Nanobody variants against a bacterial DUF6881 protein

This site on a bacterial DUF6881 domain-containing protein poses a mixed chemical problem. A patch of aliphatic and aromatic side chains lies beside a loop that presents glutamates, a methionine and polar backbone groups. A binder covering both must bury the greasy surface while giving the polar groups partners in place of water.

Target sequence: MTYLKVKWIHAYPNQPVLIYSELDHDRWELRKVEIFPDGRMLYADPEVEFKETGLSMEPLPSFEKIAADPEFEPEVISKAEFERIWAKATA

Starting nanobody (VHH) sequence: QLQLVESGGGLVQAGGSLRLSCTASGSRGSMGWFRQGPGKEREFVAVIGRGGGTTYYVDSVKGRFTISRDNAKNTLYLQMNSLKSEDTAVYYCAADRGSPYFNYYWGKGTRVTVSS

Co-folded model of the target and the binder:
């Protein structure tokens, strides 16, 4: 399992600014949390799509390919950090 | 690969209406419409979120165009009312695959001509 935190640098109020992903070995997204500029959180897993978000329908690109786009700042995080954000989003 | 096929374009008189459709070959994230007029760059028209509840429109079409989707049929719609000559363009369907890290997938377009 790989846990990813991506800062998305943009000025749109209707797009997330932070995206947290739990990825399997093949980089398929298993859980996701999206955090919006106003602090609103959306989440997804295989059984639940929360309104306007859902899991990636393709394996995520490599860390290096995500990092190559100046709009994205990826960081590999611990499982513990992901679980804290997941607990907050699903509370 | 996700494939998008637009239909419903045609010739219509100013003040008239058309409904465009875009059928997707598989699951989709957010979907939208873009258009390219003669001698112009492609411009954003409207976007709808995966669940169908969140919409956004360019100011020039607000109140005249309505974007909607039928997730059971994998189909995106654009209802265009009160058409103006300025709306003449090739209209393109676009979709993501649930992640912002990929480019949009694009259809081949459908032509809309609004005659005076």
């Amino acid at each position: 399992m790989t846990y990813l935190k991506v800062k998305w640098i943009h000025a749109y109020p209707n797009q997330p600014v932070l995206i947290y992903s739990e990825l399997d070995h093949d980089r398929w997204e298993l859980r996701k949390v999206e955090i919006f500029p106003d602090g609103r959180m959306l989440y997804a897993d295989p059984e639940v799509e929360f309104k306007e978000t859902g899991l990636s329908m393709e394996p995520l690109p490599s860390f290096e390919k995500i990092a190559a786009d100046p709009e994205f700042e990826p960081e590999v995080i611990s499982k513990a950090e992901f679980e804290r954000i997941w607990a907050k989003a699903t509370a | 690969q996700l494939q998008l096929v637009e239909s419903g374009g045609g010739l219509v008189q100013a003040g008239g209406s058309l409904r465009l459709s875009c059928t997707a070959s598989g699951s989709r994230g957010s979907m939208g419409w873009f258009r390219q007029g003669p001698g112009k760059e492609r411009e954003f028209v409207a976007v709808i979120g995966r669940g169908g509840g969140t919409t956004y429109y360019v100011d020039s079409v607000k109140g005249r165009f309505t974007i909607s989707r039928d997730n059971a049929k994998n189909t995106l719609y654009l209802q265009m009312n009160s058409l103006k000559s300025e709306d003449t363009a090739v209209y393109y369907c676009a979709a993501d695959r649930g992640s912002p890290y990929f480019n949009y997938y694009w259809g081949k377009g459908t032509r809309v001509t609004v005659s005076s």

All structures here were predicted, and all changes in binding were computed from them rather than measured. Residues are numbered sequentially along each chain, without an antibody numbering scheme.

In the starting design, binder P100 and Y101, in the third binding loop, covered the hydrophobic patch. Binder R97 lay along target M57 and E58, and the binder's second loop, around R50 to T54, met the target loop around E52. Each trial was made from and compared with the baseline, the best design up to that point, which at first was the starting design.

Trial 1 made the edit G53R in the binder's second loop, and the ranking stayed about the same. Arginine kept the backbone hydrogen bond that glycine had made to target E52, a bond that needs no particular side chain, and its charge formed no new salt bridge. Elsewhere, binder S27 lost its packing against target M57. The edit was not kept.

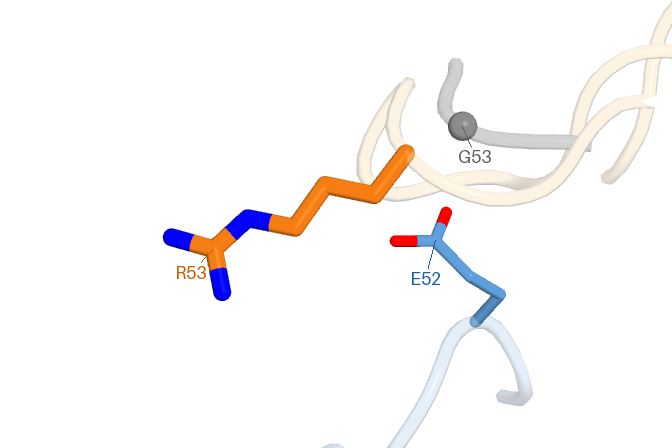
G53R beside target E52, with the old side chain in gray, the new one in orange and target residues in blue. These views use one predicted model apiece and draw its polar contacts as dashes; some don't hold up in repeat predictions, and the text doesn't count them.

Trial 2 combined R50E and S99K, and predicted affinity was lower. Binder R50 had formed a salt bridge with target E49, rested against G54 and made hydrogen bonds to E52 and L55, whereas binder S99 only grazed the target. The variant could not be placed reliably. Reversing the charge beside an acidic loop is a plausible cause, although the two edits were not separated. Both were dropped.

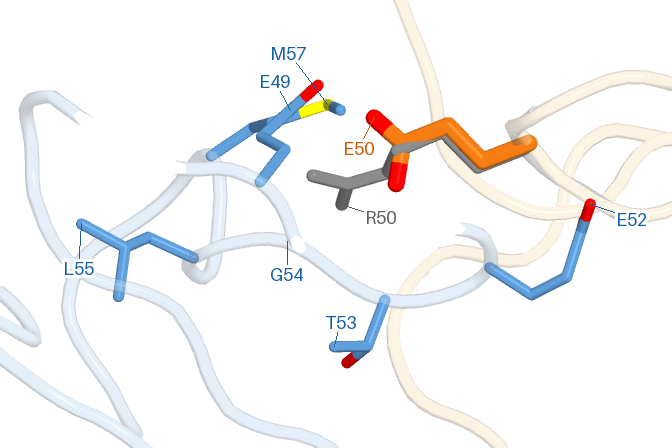
R50E laid onto the baseline pose, near target E49, E52, G54 and L55.

Trial 3, G49R, ranked worse and was set aside. Binder G49, at the start of the second loop, had only marginal contact with target E52, and no dependable complex was predicted with arginine. A bulky side chain may have crowded the interface or disturbed the loop that follows.

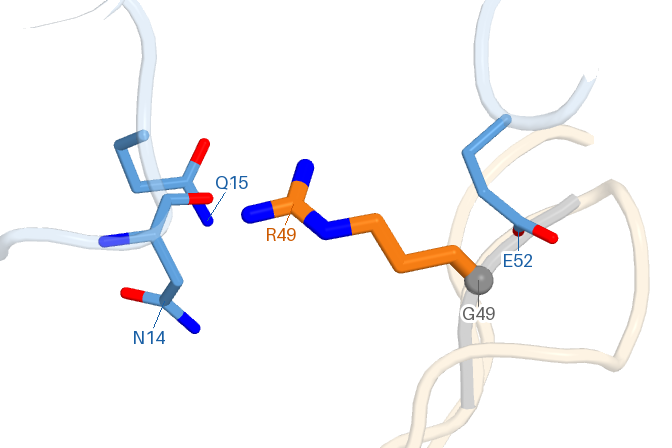
G49R laid onto the baseline pose, with target N14, Q15 and E52.

Trial 4 put G29A into the binder's first loop and left computed binding essentially unchanged. Alanine, like glycine, merely brushed target M57. Binder R97 stopped packing against that methionine, at no evident net cost, and the baseline stayed as it was.

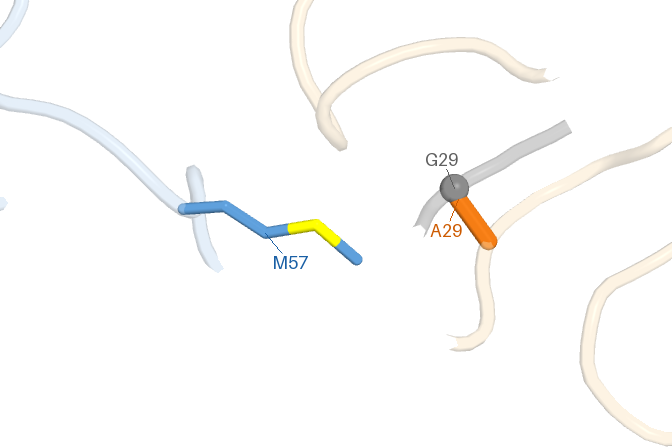
G29A next to target M57.

In trial 5, G98S made computed binding go down. The backbone of binder G98, in the third loop, had hydrogen-bonded to target K32, and the serine variant had no trustworthy placement. Since serine is small, the loss suggests either very little room here or a backbone shape that glycine adopts most easily. Glycine was retained.

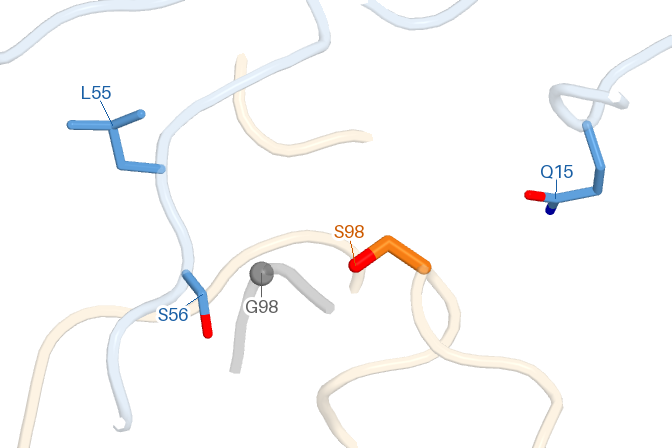
G98S laid onto the baseline pose, among target Q15, L55 and S56.

Trial 6 paired S27F with Y101N and ranked far worse. Binder S27 had rested on target M57, while the ring of binder Y101 had lain against target V6, L60, P61, I66 and F72. The variant's binding mode was uncertain. A short, polar asparagine would cover that hydrophobic patch poorly, which makes it the likelier culprit, but a cost from S27F cannot be excluded. Neither edit was kept.

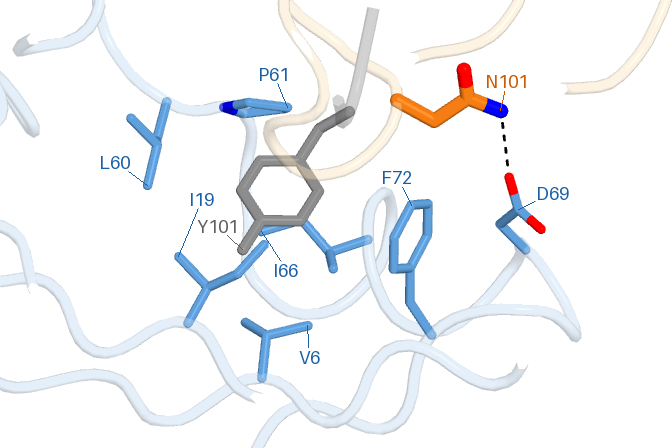
Y101N with target V6, L60, P61, I66 and F72.

Trial 7 tried G29S, and predicted affinity was about level with the baseline, which stood. As with alanine, the new residue scarcely reached target M57, and binder R97 lost its packing there. Position 29 appeared to accept small side chains without gaining anything from them.

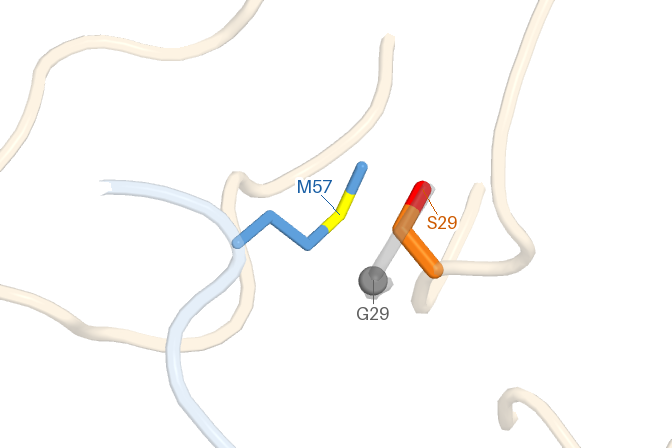
G29S next to target M57.

Trial 8 brought together G98D and Y101L, and predicted affinity was far lower. No reliable structure emerged to show what became of the bond from binder G98 to target K32, or of the packing around binder Y101. Aspartate added bulk and charge where even serine had been unfavorable, and leucine, though hydrophobic, lacks tyrosine's broad ring. Either or both could have been responsible, and both were discarded.

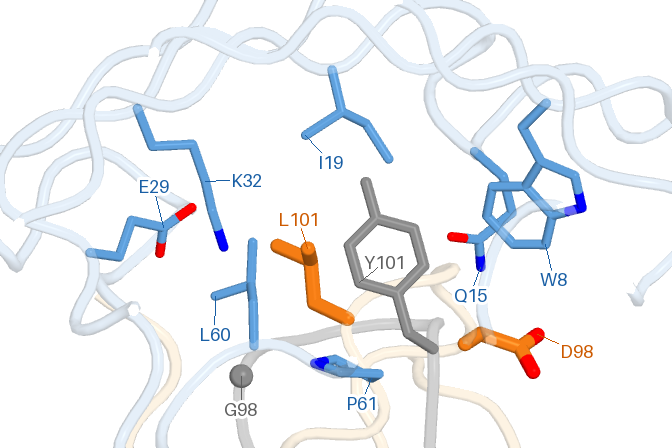
Y101L and G98D with target W8, I19, K32, L60 and P61.

Trial 9 changed neighboring first-loop residues, S27D and R28T, and ranked better. Binder D27 lay against target M57 as serine had, and binder T28 remained as peripheral as arginine. Farther away, binder Y56 gained packing against target P13, and binder R50 lost its salt bridge with target E49. These contacts do not clearly explain the gain, and neither edit can be credited alone. Both entered the new baseline.

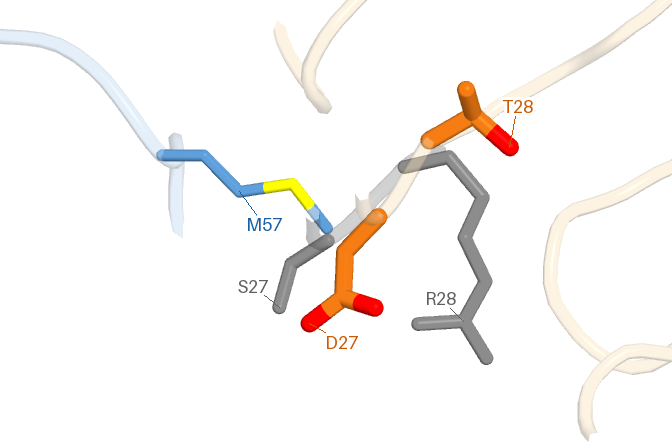
S27D and R28T beside target M57.

Trial 10, G53T, brought no appreciable change in rank. Threonine preserved the backbone hydrogen bond to target E52 and also bonded to it through its hydroxyl. Such a bond may do little more than replace one with water, which would fit the similar showing of glycine, arginine and threonine here. The edit was not carried forward.

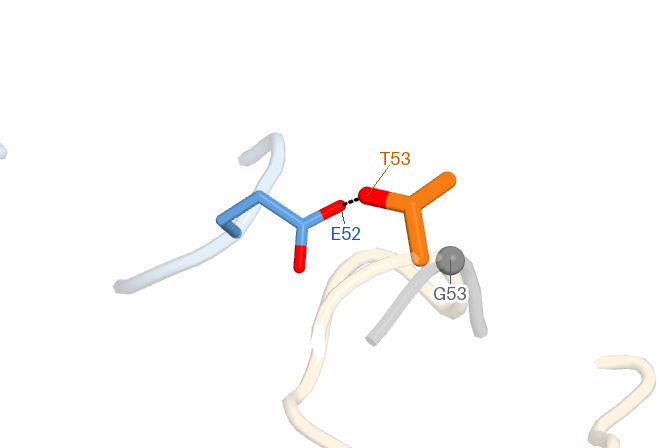
G53T beside target E52.

With F102G in trial 11, computed binding went up. The binder's phenylalanine had packed against target E58, L60 and P61, and glycine gave up nearly all of that contact. Around it, binder N103 gained a hydrogen bond to target E58 while binder R97 lost its salt bridge to that residue, and binder Y101 exchanged packing on target P61 for packing on I19. Removing the ring may have let the third loop settle more favorably, outweighing the lost contacts. F102G joined the baseline.

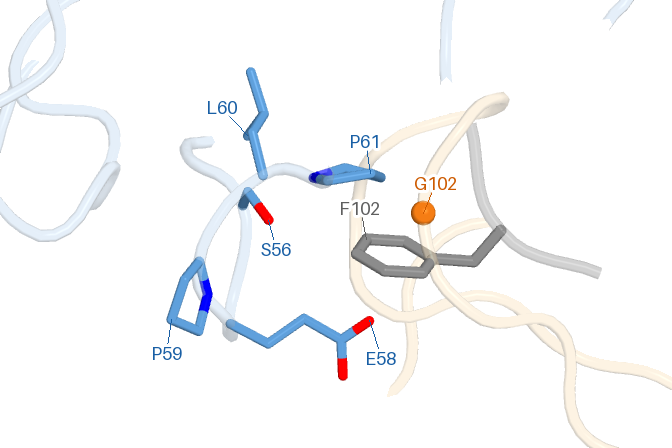
F102G with target S56, E58, P59, L60 and P61.

Trial 12 introduced R97Y, which ranked lower. Tyrosine kept both the main-chain hydrogen bond with target M57 and the packing on M57 and E58. The losses were elsewhere: binder D27 came off target M57, and binder R50 and G51 lost hydrogen bonds to the backbone of target G54 and K51, respectively. Arginine's flexibility, or its charge near an acidic loop, may have helped the whole binder seat itself. R97 stayed.

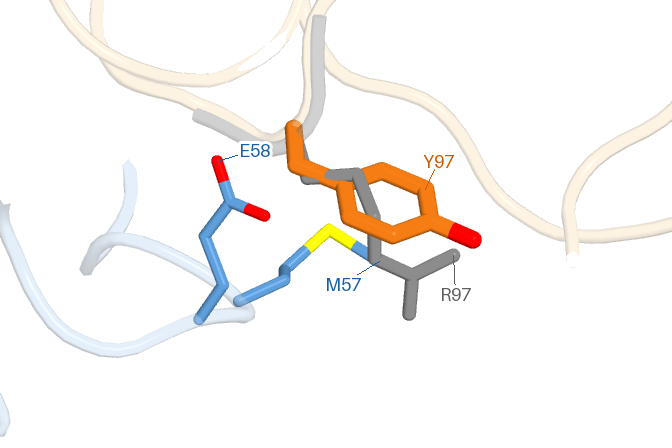
R97Y against target M57 and E58.

Trial 13 combined G51N and S99N, with predicted affinity much as before. Binder N51 still bonded to target K51 and E52, while binder N99 added a hydrogen bond to target S56 and packing on L60. Binder Y101 also regained target P61. Against this, hydrogen bonds from binder G52 to target E52 and from binder N103 to target E58 were lost, as was the packing of binder T54 on target N14. The gains and losses may have cancelled, and the baseline was unchanged.

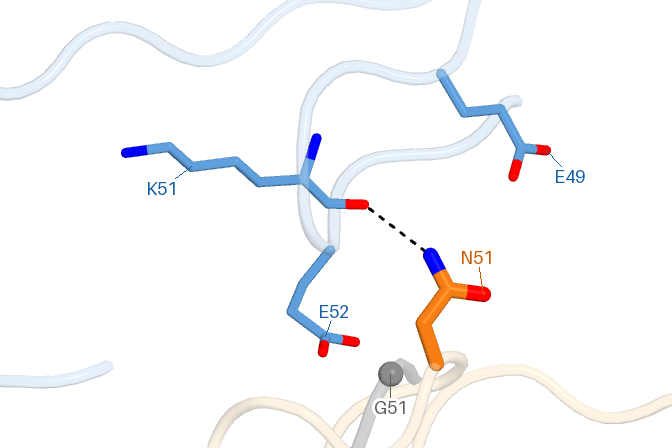
G51N near target E49, K51 and E52.

In trial 14, T28A ranked about level with the baseline and was not adopted. Both side chains made only glancing contact with target M57, so threonine's hydroxyl and branching seemed to contribute little at this position.

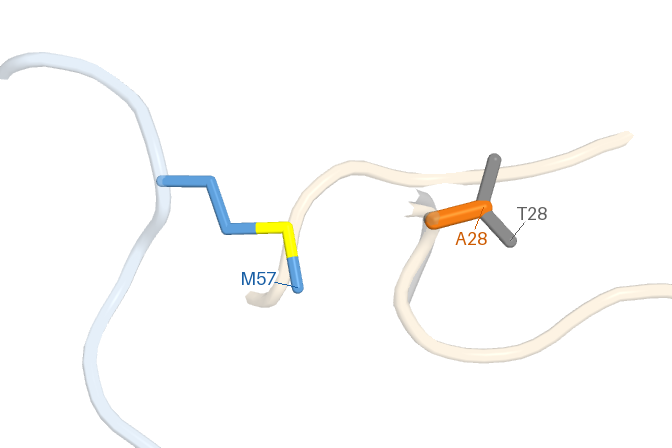
T28A next to target M57.

Trial 15 tested G98Y, and computed binding went down sharply. Tyrosine retained the backbone bond to target K32 and packed against target G54, and binder Y101 picked up target P61. However, binder R50 lost both its packing and its hydrogen bond at G54, and binder D27 lost its contact with target M57. The ring appeared to compete with R50 for the same space, consistent with there being little room for a side chain at position 98. The edit was rejected.

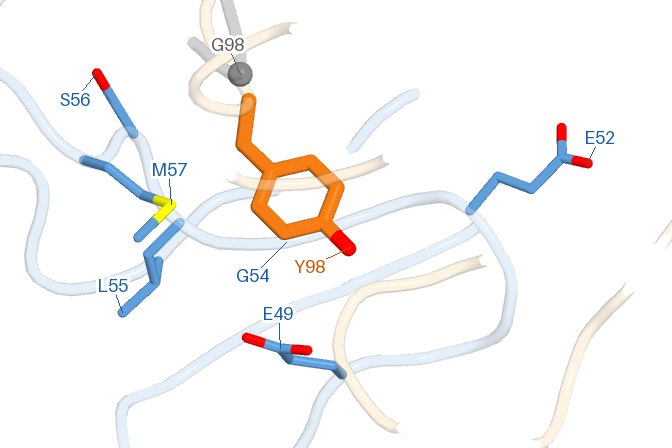
G98Y with target E49, E52, G54, L55, S56 and M57.

Trial 16, G98T, ranked far lower, and the baseline kept its glycine. No credible pose was obtained, so the fate of the backbone bond to target K32 was unknown. Threonine branches close to the main chain and would plausibly suit neither a tight space nor a glycine-specific turn. Together with serine and tyrosine, it showed a penalty for side chains of very different sizes.

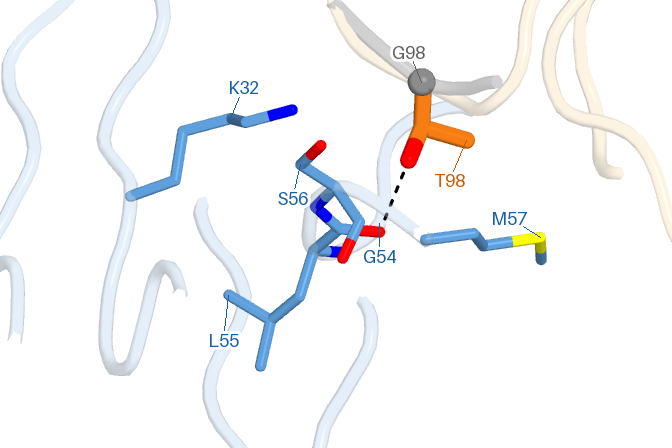
G98T with target K32, G54, L55, S56 and M57.

Trial 17 made R97L and N103I together, and predicted affinity was much lower. Binder R97 had lain along target M57 and E58, and binder N103 had held E58 through packing and through backbone and side-chain hydrogen bonds. The variant could not be positioned with confidence. Hydrocarbon side chains would leave that glutamate with fewer polar partners, a likely cost, though each edit's share is unknown. Neither was retained.

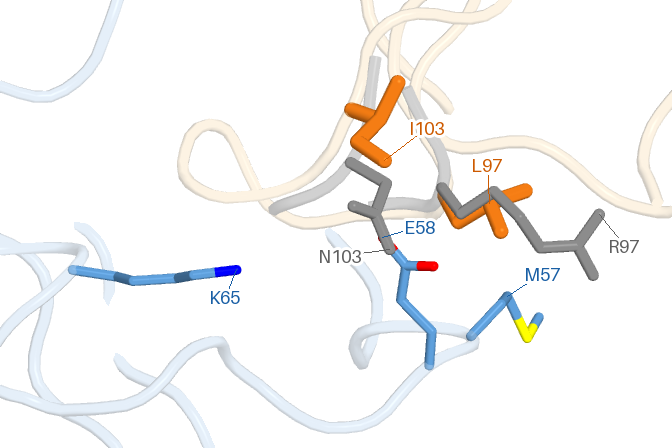
R97L and N103I with target M57, E58 and K65.

Trial 18, pairing R50N with N103L, ranked far worse and was also left behind. Binder R50 had packed on target G54 and bonded to the backbone of G54 and L55. Asparagine may be too short to do the same, and leucine cannot reproduce the side-chain hydrogen bond from binder N103 to target E58. With no well-defined complex and neither edit tested alone, both explanations remained inferences.

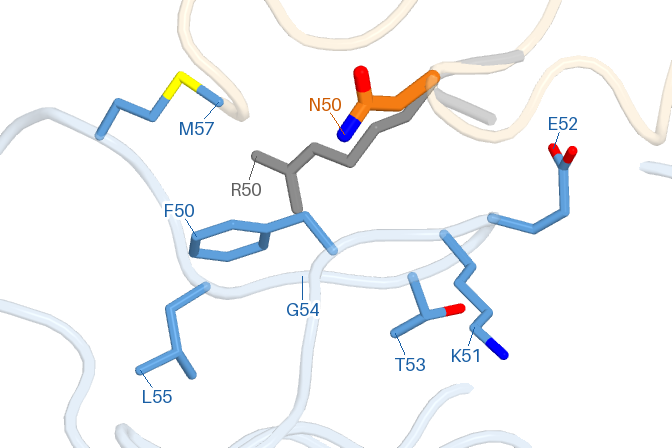
R50N laid onto the baseline pose, near target K51, E52, G54 and L55.

Trial 19 made the edit Y56I, just past the binder's second loop, and predicted affinity was higher. In the baseline, the tyrosine had packed against target Y12. Isoleucine kept that contact and added target Q15, suggesting that a compact, branched side chain fitted this target loop better than a long, flat ring. The edit was carried forward.

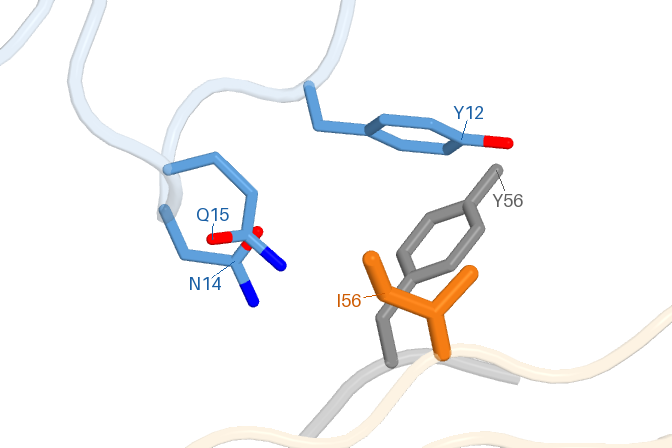
Y56I with target Y12, N14 and Q15.

The best design overall carried S27D, R28T, F102G and Y56I. It ranked far better than the starting design, and its interface was predicted with moderate confidence.

Final sequence: QLQLVESGGGLVQAGGSLRLSCTASGDTGSMGWFRQGPGKEREFVAVIGRGGGTTIYVDSVKGRFTISRDNAKNTLYLQMNSLKSEDTAVYYCAADRGSPYGNYYWGKGTRVTVSS

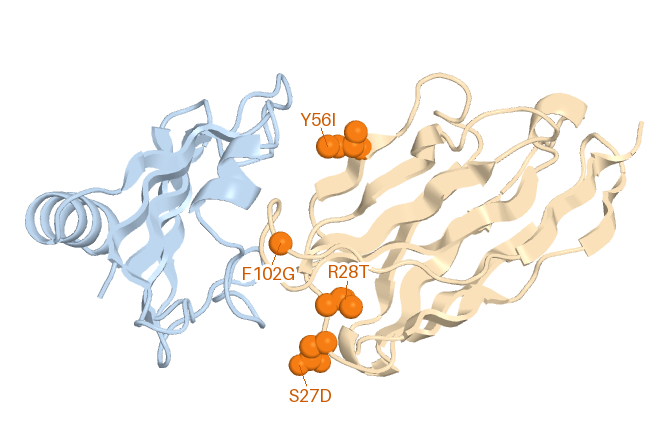
The whole final complex, with the target in pale blue, the binder in pale orange and the side chains that differ from the start as orange spheres.

The predictions favored a binder whose third loop covered the hydrophobic patch, with binder P100 against target W8, I19 and F72, and the aromatic ring of binder Y101 against target V6, I19, L60, I66 and F72. That preference rested largely on contacts, since P100 was never edited and Y101 was replaced only alongside other edits. The firmest evidence was for glycine at binder position 98, whose backbone bonded to target K32. Glycine also outranked phenylalanine at binder position 102, and isoleucine outranked tyrosine at position 56, facing target Y12 and Q15.

Along the target's acidic loop, the predictions favored polar partners: a long hydrogen-bond donor like binder R50 reaching the backbone of target G54 and L55, binder R97 lying along target M57 and E58, and binder N103 and the unedited Y105 bonding to E58. Binder positions 51 to 53 held target E52 through their backbone, and the side chains tried there brought no net gain. In the binder's first loop, D27 with T28 was preferred to the starting pair, although alanine served about as well at 28 and small residues were interchangeable at 29.

The changes to avoid, on these predictions, were adding a side chain at binder position 98, arginine at 49 and tyrosine at 97. The paired edits also argued, less directly, against shortening or reversing the charge of binder R50, removing the ring of Y101, and placing purely hydrophobic side chains around target E58.